Designing a minibinder for carbon monoxide dehydrogenase subunit G

The binder covers a patch of carbon monoxide dehydrogenase subunit G where a glycine-proline loop and its flanking strands lie beside a helical stretch. The surface mixes leucines with positively charged lysines and an arginine, and a 94-residue minibinder meets it mainly with strands. All structures and outcomes here are computed predictions, untested in the lab.

Target: MDLADEITLHAPKSRVYAALNDPEILRQSIPGCEELIKQSDTELEARVVLKIGPVKARFTGTVTLDTTGAPDAFSLTGQGNGGAAGHAKGGADVTLTEDNGVTTLRYTARAEIGGKLAQLGSRLIQSTAKKLAAQFFANFQQALAPAEV

Starting design: MKVIREGNELYLEKEDLPSGILIQLYVEGKDYFAINFTYRGESKLINDGSDLEDAERKVEKYVEEAIPEEDREEAMRIFYEAKEVVEEFLEELQ

Co-folded model of the target and the binder:
């Protein structure tokens, strides 16, 4: 499974980058996220429940962040165990550019899917990944917007 | 029976607690069908991205091979109830 996209975010690059490293914003943004615990600046543990076609998959796993390119670049790698549903590992690379207070986020993402989930076929896996990414950035944009009281 | 419909996508599930049968079915358009069939906690994914007739043949084969004779009629009954919902959904897509 491979994805690439470009997202426009109406916030400065430094705010976008900080939000991508904020576990509360990530928990709110990740579809199906039940638990996200930041163990260090670069290590997270997560539990995510997803429905993929007819299969409910409960993943537990780890994510390692590479923030050495901050605030212009951000990478992650991770792996998850979904038990009887299967397993996944992969990563994403993100770059941020800013023009006049508006950030353009470009990413590539990749994953290797095994077990029962792989039997669903590349078409459903790819379309599901695309929907999850779209939902993540929709949630992420809402989390970036300041609440007006 | 739980049924969720979004555009050209359908998810349904039907459970029969006495027999321990759960069918979870996902449809996208007219040419993708996937069924996760659980019998007493053990699941089989029946999926090849084919049409409904092919999915039905595979369910029949799975039921004959993996489900004890005493529960086969109930397994097929539950599947046919799900199939009726899928057929209505497919007609509405036309």
């Amino acid at each position: 499974m491979d994805l690439a996209d470009e997202i426009t975010l109406h916030a400065p690059k430094s705010r976008v980058y900080a939000a991508l490293n904020d576990p509360e914003i990530l928990r709110q943004s990740i579809p199906g996220c039940e638990e996200l615990i930041k163990q260090s600046d670069t290590e997270l543990e997560a539990r995510v429940v997803l429905k993929i076609g007819p299969v409910k998959a409960r993943f537990t796993g780890t994510v390692t962040l590479d923030t050495t390119g901050a605030p212009d670049a951000f990478s992650l790698t991770g792996q998850g165990n979904g038990g009887a549903a299967g397993h996944a590992k992969g990563g994403a690379d993100v770059t941020l550019t800013e023009d006049n207070g508006v950030t353009t986020l470009r990413y590539t993402a990749r994953a290797e899917i095994g077990g029962k989930l792989a039997q669903l076929g590349s078409r459903l896996i790819q379309s599901t990944a695309k929907k999850l990414a779209a939902q993540f950035f929709a949630n992420f944009q809402q989390a970036l917007a300041p609440a007006e009281v | 029976m739980k049924v969720i419909r979004e555009g050209n996508e359908l998810y349904l599930e039907k459970e029969d607690l006495p027999s321990g049968i759960l069918i979870q079915l996902y449809v996208e358009g007219k040419d993708y069908f996937a069924i996760n069939f659980t019998y007493r906690g053990e699941s089989k994914l029946i999926n090849d991205g084919s049409d409904l007739e092919d999915a039905e043949r595979k369910v029949e084969k799975y039921v004959e091979e993996a489900i004890p004779e005493e529960d086969r009629e109930e397994a097929m009954r539950i599947f046919y109830e799900a199939k009726e919902v899928v057929e209505e959904f497919l007609e509405e897509l036309q």

Each variant is built on the running best, initially the starting design, and compared with it. Substitutions are always in the binder.

What does Glu28Arg do in the third strand?

Result: A large predicted loss. Glu28 forms a salt bridge with the target's Arg123, and with arginine in its place the model finds no convincing way to dock the binder. Two facing positive charges probably repel.

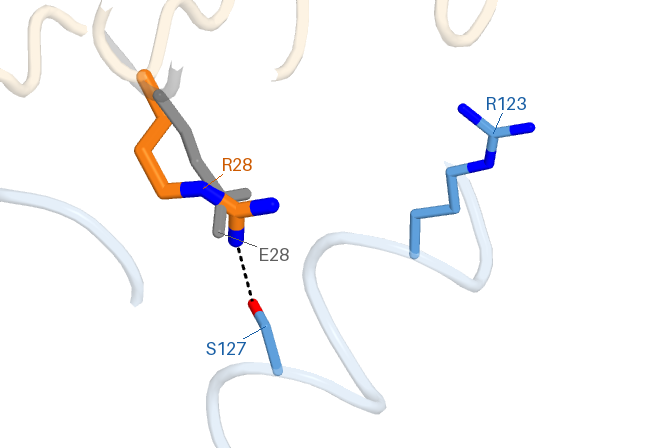
Glu28Arg beside the target's Arg123 and Ser127, with the old side chain gray, the new one orange and target residues blue. These views use one predicted model apiece and draw its polar contacts as dashes; a bond that most other predictions lack is treated as absent in the text.

How does Tyr26Glu + Asn36Asp fare?

Result: The variant is far less likely to bind, by the model. Tyr26 lies against the target's Gly53, Pro54 and Leu124, while Asn36 touches Pro54 and hydrogen-bonds to Lys116. The binder's placement becomes uncertain, perhaps because acids make poor covers for this nonpolar patch, though either substitution could be responsible.

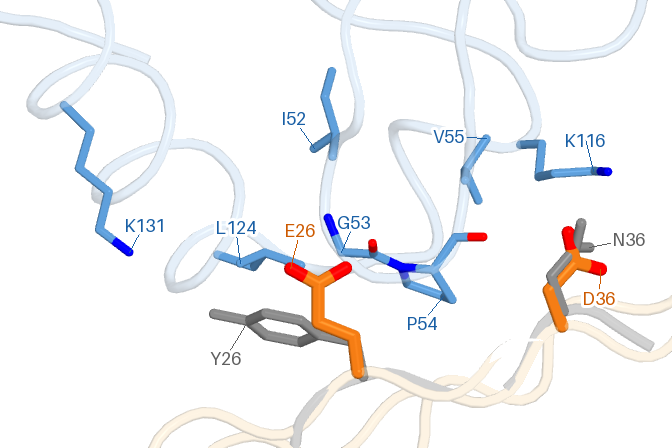
Tyr26Glu + Asn36Asp laid onto the earlier pose, near target residues including Gly53, Pro54, Lys116 and Leu124.

What about Leu25Lys + Asn47Asp?

Result: This pair is expected to hurt badly. Leu25, in the third strand, only grazes the target's Pro54, but the loop residue Asn47 rests on Leu120 and hydrogen-bonds to the backbone of Gln119 and Leu120. No reliable pose remains. Aspartate cannot donate hydrogen bonds as asparagine does, and lysine might disturb the binder's fold.

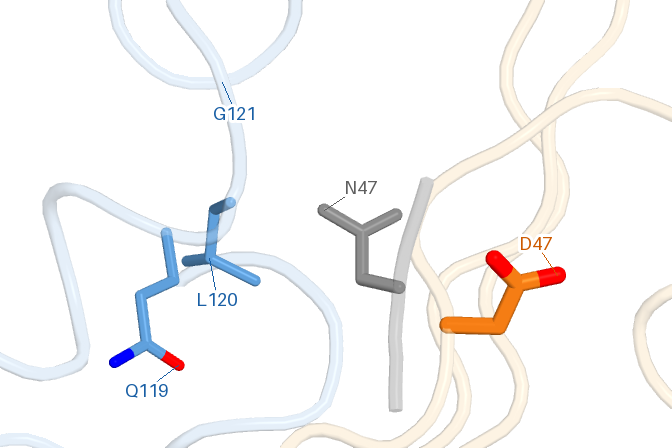
Asn47Asp laid onto the earlier pose, beside the target's Gln119, Leu120 and Gly121.

What happens with Tyr32Ala + Asn36Ile in the fourth strand?

Result: The variant is expected to be a much weaker binder. Tyr32 hydrogen-bonds to the backbone of the target's Leu120 and leans on Leu124, neither of which alanine's short side chain is likely to manage. Isoleucine also lacks Asn36's means of bonding to Lys116. With both changed, the model cannot settle on a complex.

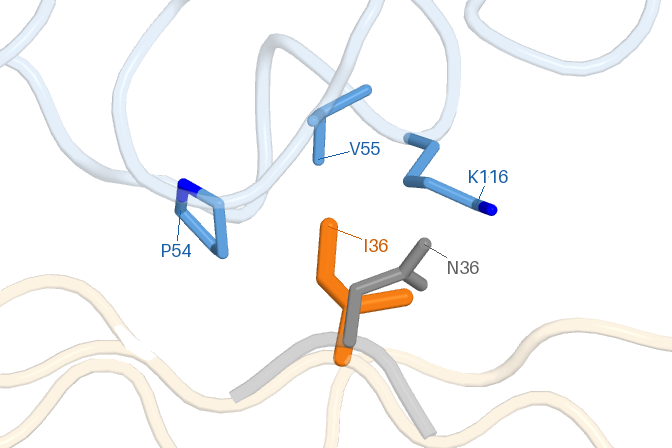
Asn36Ile laid onto the earlier pose, with the target's Pro54, Val55 and Lys116.

Where does Ala34Ser + Asn47Thr lead?

Result: To a predicted loss. The binder adopts a different pose. Ala34, in the fourth strand, sits against the target's Pro54, whereas Ser34 hydrogen-bonds to the backbone of Leu120. Thr47 keeps none of Asn47's steady contacts. The new hydrogen bond apparently does not make up for the rearrangement.

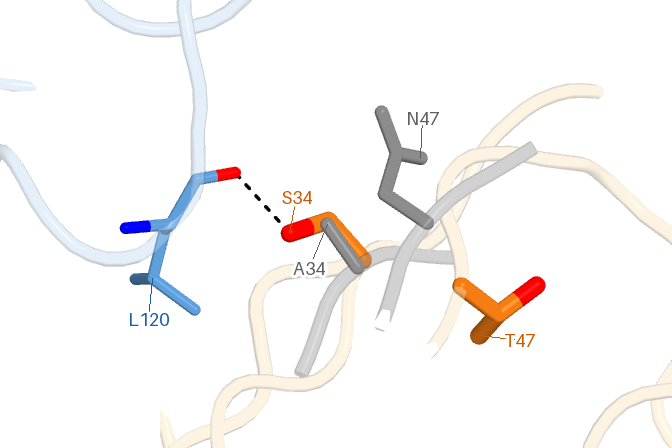
Ala34Ser + Asn47Thr near the target's Leu120, with the old binder laid onto the new pose.

How does Ile4Glu + Glu28Met compare?

Result: A predicted gain, and this becomes the running best. In the first strand, Ile4 hardly reaches the target's Lys51, while Glu4 forms a salt bridge with it. Met28 gives up the salt bridge to Arg123 but nestles against that residue and Leu124, plausibly a good fit for a flexible, nonpolar chain. Asn47 loses its hydrogen bond to the Leu120 backbone. The credit belongs to the pair, though the charge at position 28 is evidently dispensable.

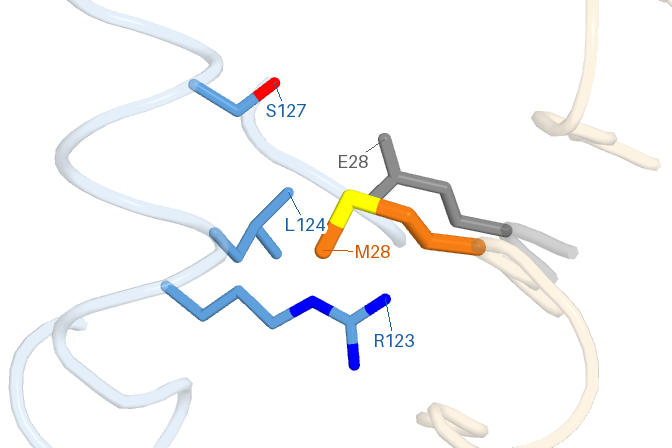
Glu28Met with the target's Arg123, Leu124 and Ser127.

What does Leu22Glu do in the third strand?

Result: Predicted binding is about the same, and the running best stands. Neither side chain makes steady contact with the target, which may be why the added charge matters so little.

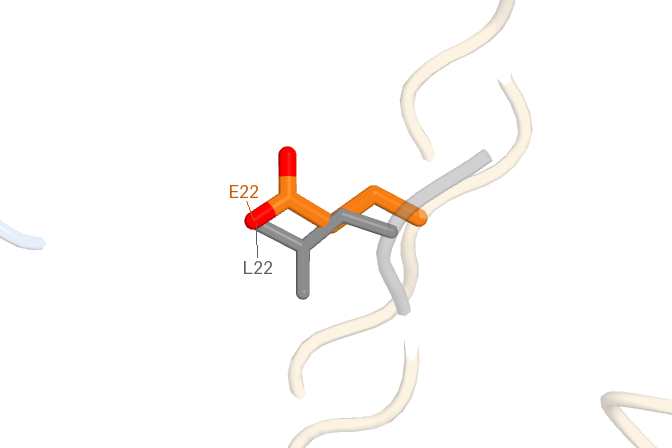
Leu22Glu, with no target residue close enough to draw.

And Tyr11Leu, in the second strand?

Result: The model sees no real change, so Tyr11 stays. Its ring lies against the target's Lys51 and Pro54, while leucine only brushes Lys51, Gly53 and Pro54. Close aromatic packing seems optional here.

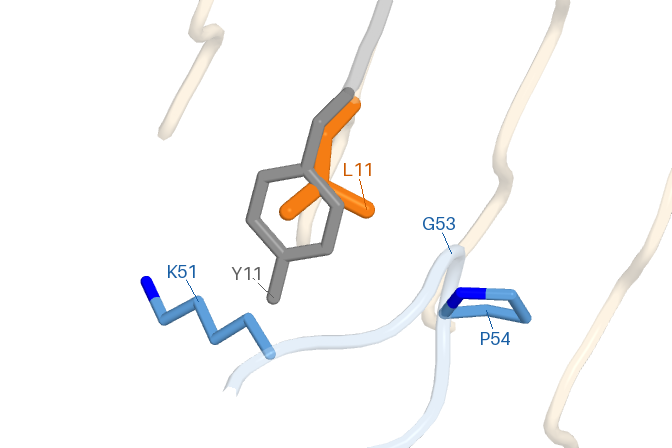
Tyr11Leu beside the target's Lys51, Gly53 and Pro54.

What follows from Leu45Asp in the fifth strand?

Result: Binding becomes far less likely, by the model. Leu45 fits against the target's Lys116, Gln119 and Leu120, and with aspartate the docking becomes unreliable. A nearby lysine might seem to invite an acid, but this spot appears to need nonpolar packing, which lysine's own carbon chain can share in.

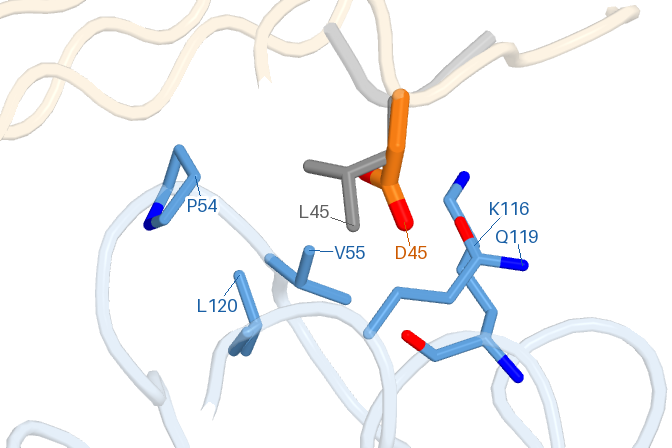
Leu45Asp laid onto the earlier pose, near target residues including Lys116, Gln119 and Leu120.

How does Gln24Leu + Tyr26Trp turn out?

Result: The predicted loss is large. Both third-strand residues touch the target's Pro54, with Tyr26 also spanning Gly53 and Leu124, and the variant has no well-defined pose. Tryptophan may be too bulky, or leucine a poor stand-in for glutamine. Greater hydrophobicity alone does not seem to suit this patch.

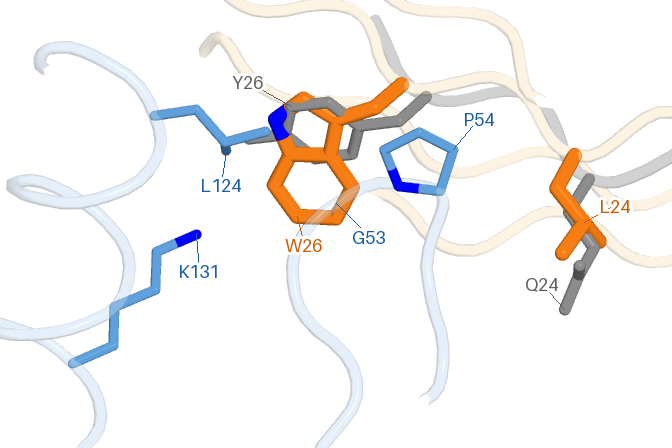
Gln24Leu + Tyr26Trp with the target's Gly53, Pro54, Leu124 and Lys131.

What about Ala82Met, in the binder's second helix?

Result: It is expected to help, and it joins the running best. Neither residue has lasting contact with the target, so the contacts do not explain the gain. Better packing within the binder is one possibility.

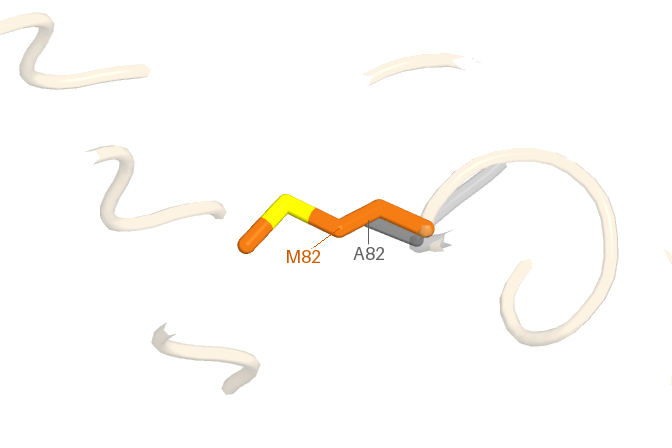
Ala82Met, with no target residue near enough to show.

What comes of Glu9Ala + Tyr32Val?

Result: The model expects a far weaker binder. Glu9, in the second strand, forms a salt bridge with the target's Lys131 that alanine cannot make. Valine lacks the reach and hydroxyl that Tyr32 brings to Leu124 and the Leu120 backbone. No trustworthy pose emerges. Both variants replacing Tyr32 fare badly, although each carries another substitution.

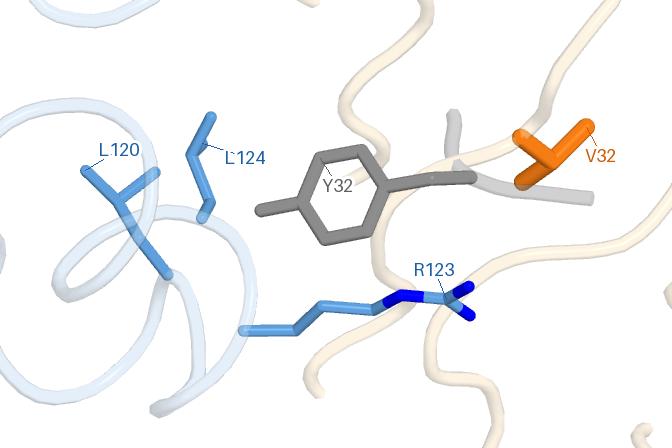
Tyr32Val beside the target's Leu120, Arg123 and Leu124.

How does Ser43Lys fare in the fifth strand?

Result: It is expected to hurt. Serine and lysine both just skim the target's Lys116, but elsewhere Tyr11 loses contact with Pro54 and Met28 with Leu124. A positive charge near Lys116 may nudge the binder out of its seat.

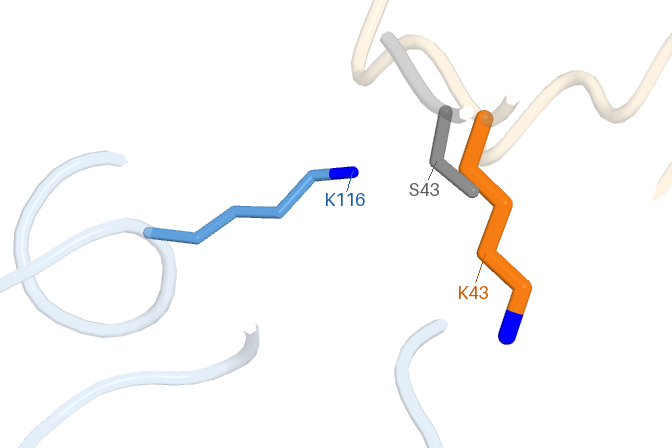
Ser43Lys near the target's Lys116.

What does Lys2Ser + Glu4Gln do to the first strand?

Result: It is a predicted draw, and neither substitution is kept. Ser2 makes no steady contact, removing the like charge that Lys2 holds near the target's Lys51. Gln4 turns the salt bridge with Lys51 into a hydrogen bond. Reduced repulsion may offset reduced attraction, or both may matter little.

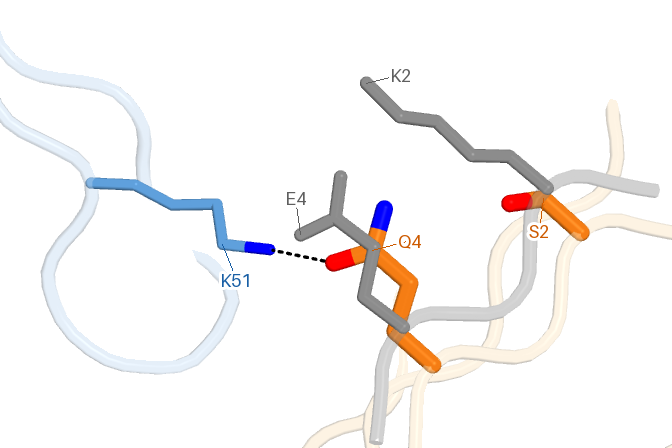
Lys2Ser + Glu4Gln beside the target's Lys51.

What happens with the loop substitutions Asn47Ala + Gly49Ser?

Result: The variant is more likely to bind, by the model, and becomes the running best. Ala47 trades Asn47's remaining hydrogen bond, to the backbone of the target's Gln119, for nonpolar contact with Leu120. Position 49 has no steady target contact either way, though serine might stiffen the loop. Either could supply the gain, but Asn47's hydrogen bonds appear not to be essential.

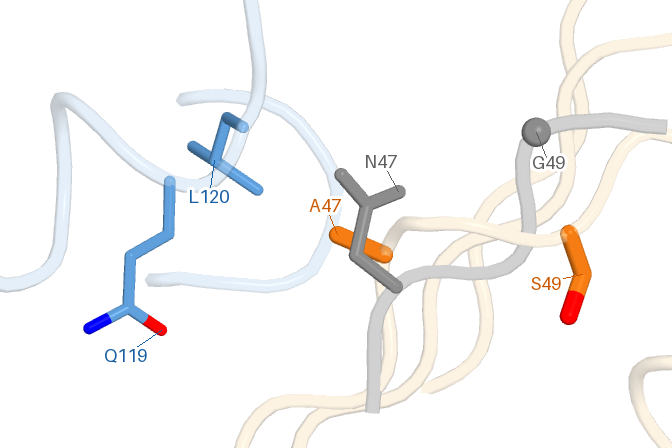
Asn47Ala + Gly49Ser near the target's Gln119 and Leu120.

The overall best carries Ile4Glu + Glu28Met + Asn47Ala + Gly49Ser + Ala82Met. By the model, it is far more likely to bind than the starting design, and its interface is predicted with confidence.

Final design: MKVEREGNELYLEKEDLPSGILIQLYVMGKDYFAINFTYRGESKLIADSSDLEDAERKVEKYVEEAIPEEDREEAMRIFYEMKEVVEEFLEELQ

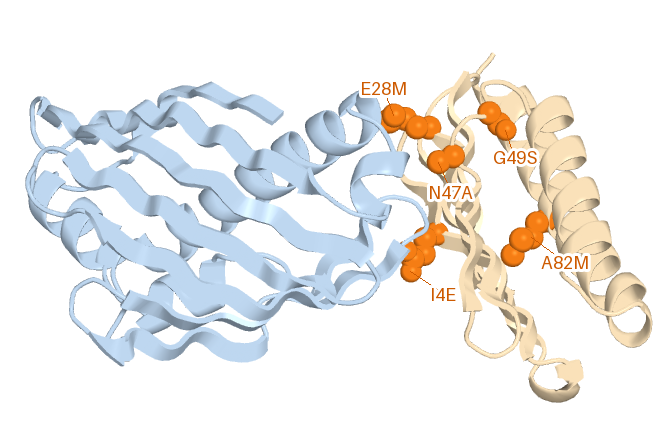
The final complex, with the target pale blue, the binder pale orange and side chains that differ from the start as orange spheres.

The predictions favor a closely fitted cover over the target's Pro54, Leu120 and Leu124. The binder's Gln24, Tyr26, Ala34 and Asn36 gather around Pro54, with Asn36 also touching Val55 and hydrogen-bonding to Lys116. Tyr32 links Leu124 to the Leu120 backbone. These residues look worth keeping, although they are only ever changed in pairs. Position 45 favors a nonpolar side chain such as leucine, and the best design adds a flexible methionine at 28 and a small alanine at 47. Position 11 accepts tyrosine or leucine.

Around that center, the favored design sets the binder's Glu4, Glu9 and Asp31 against the target's Lys51, Lys131 and Arg123, respectively, though glutamine serves at 4 when paired with Ser2. The predictions argue against positive charge at 28 or 43, an acid at 45, and probably against shrinking Tyr32 or replacing Tyr26 with something charged or bulkier.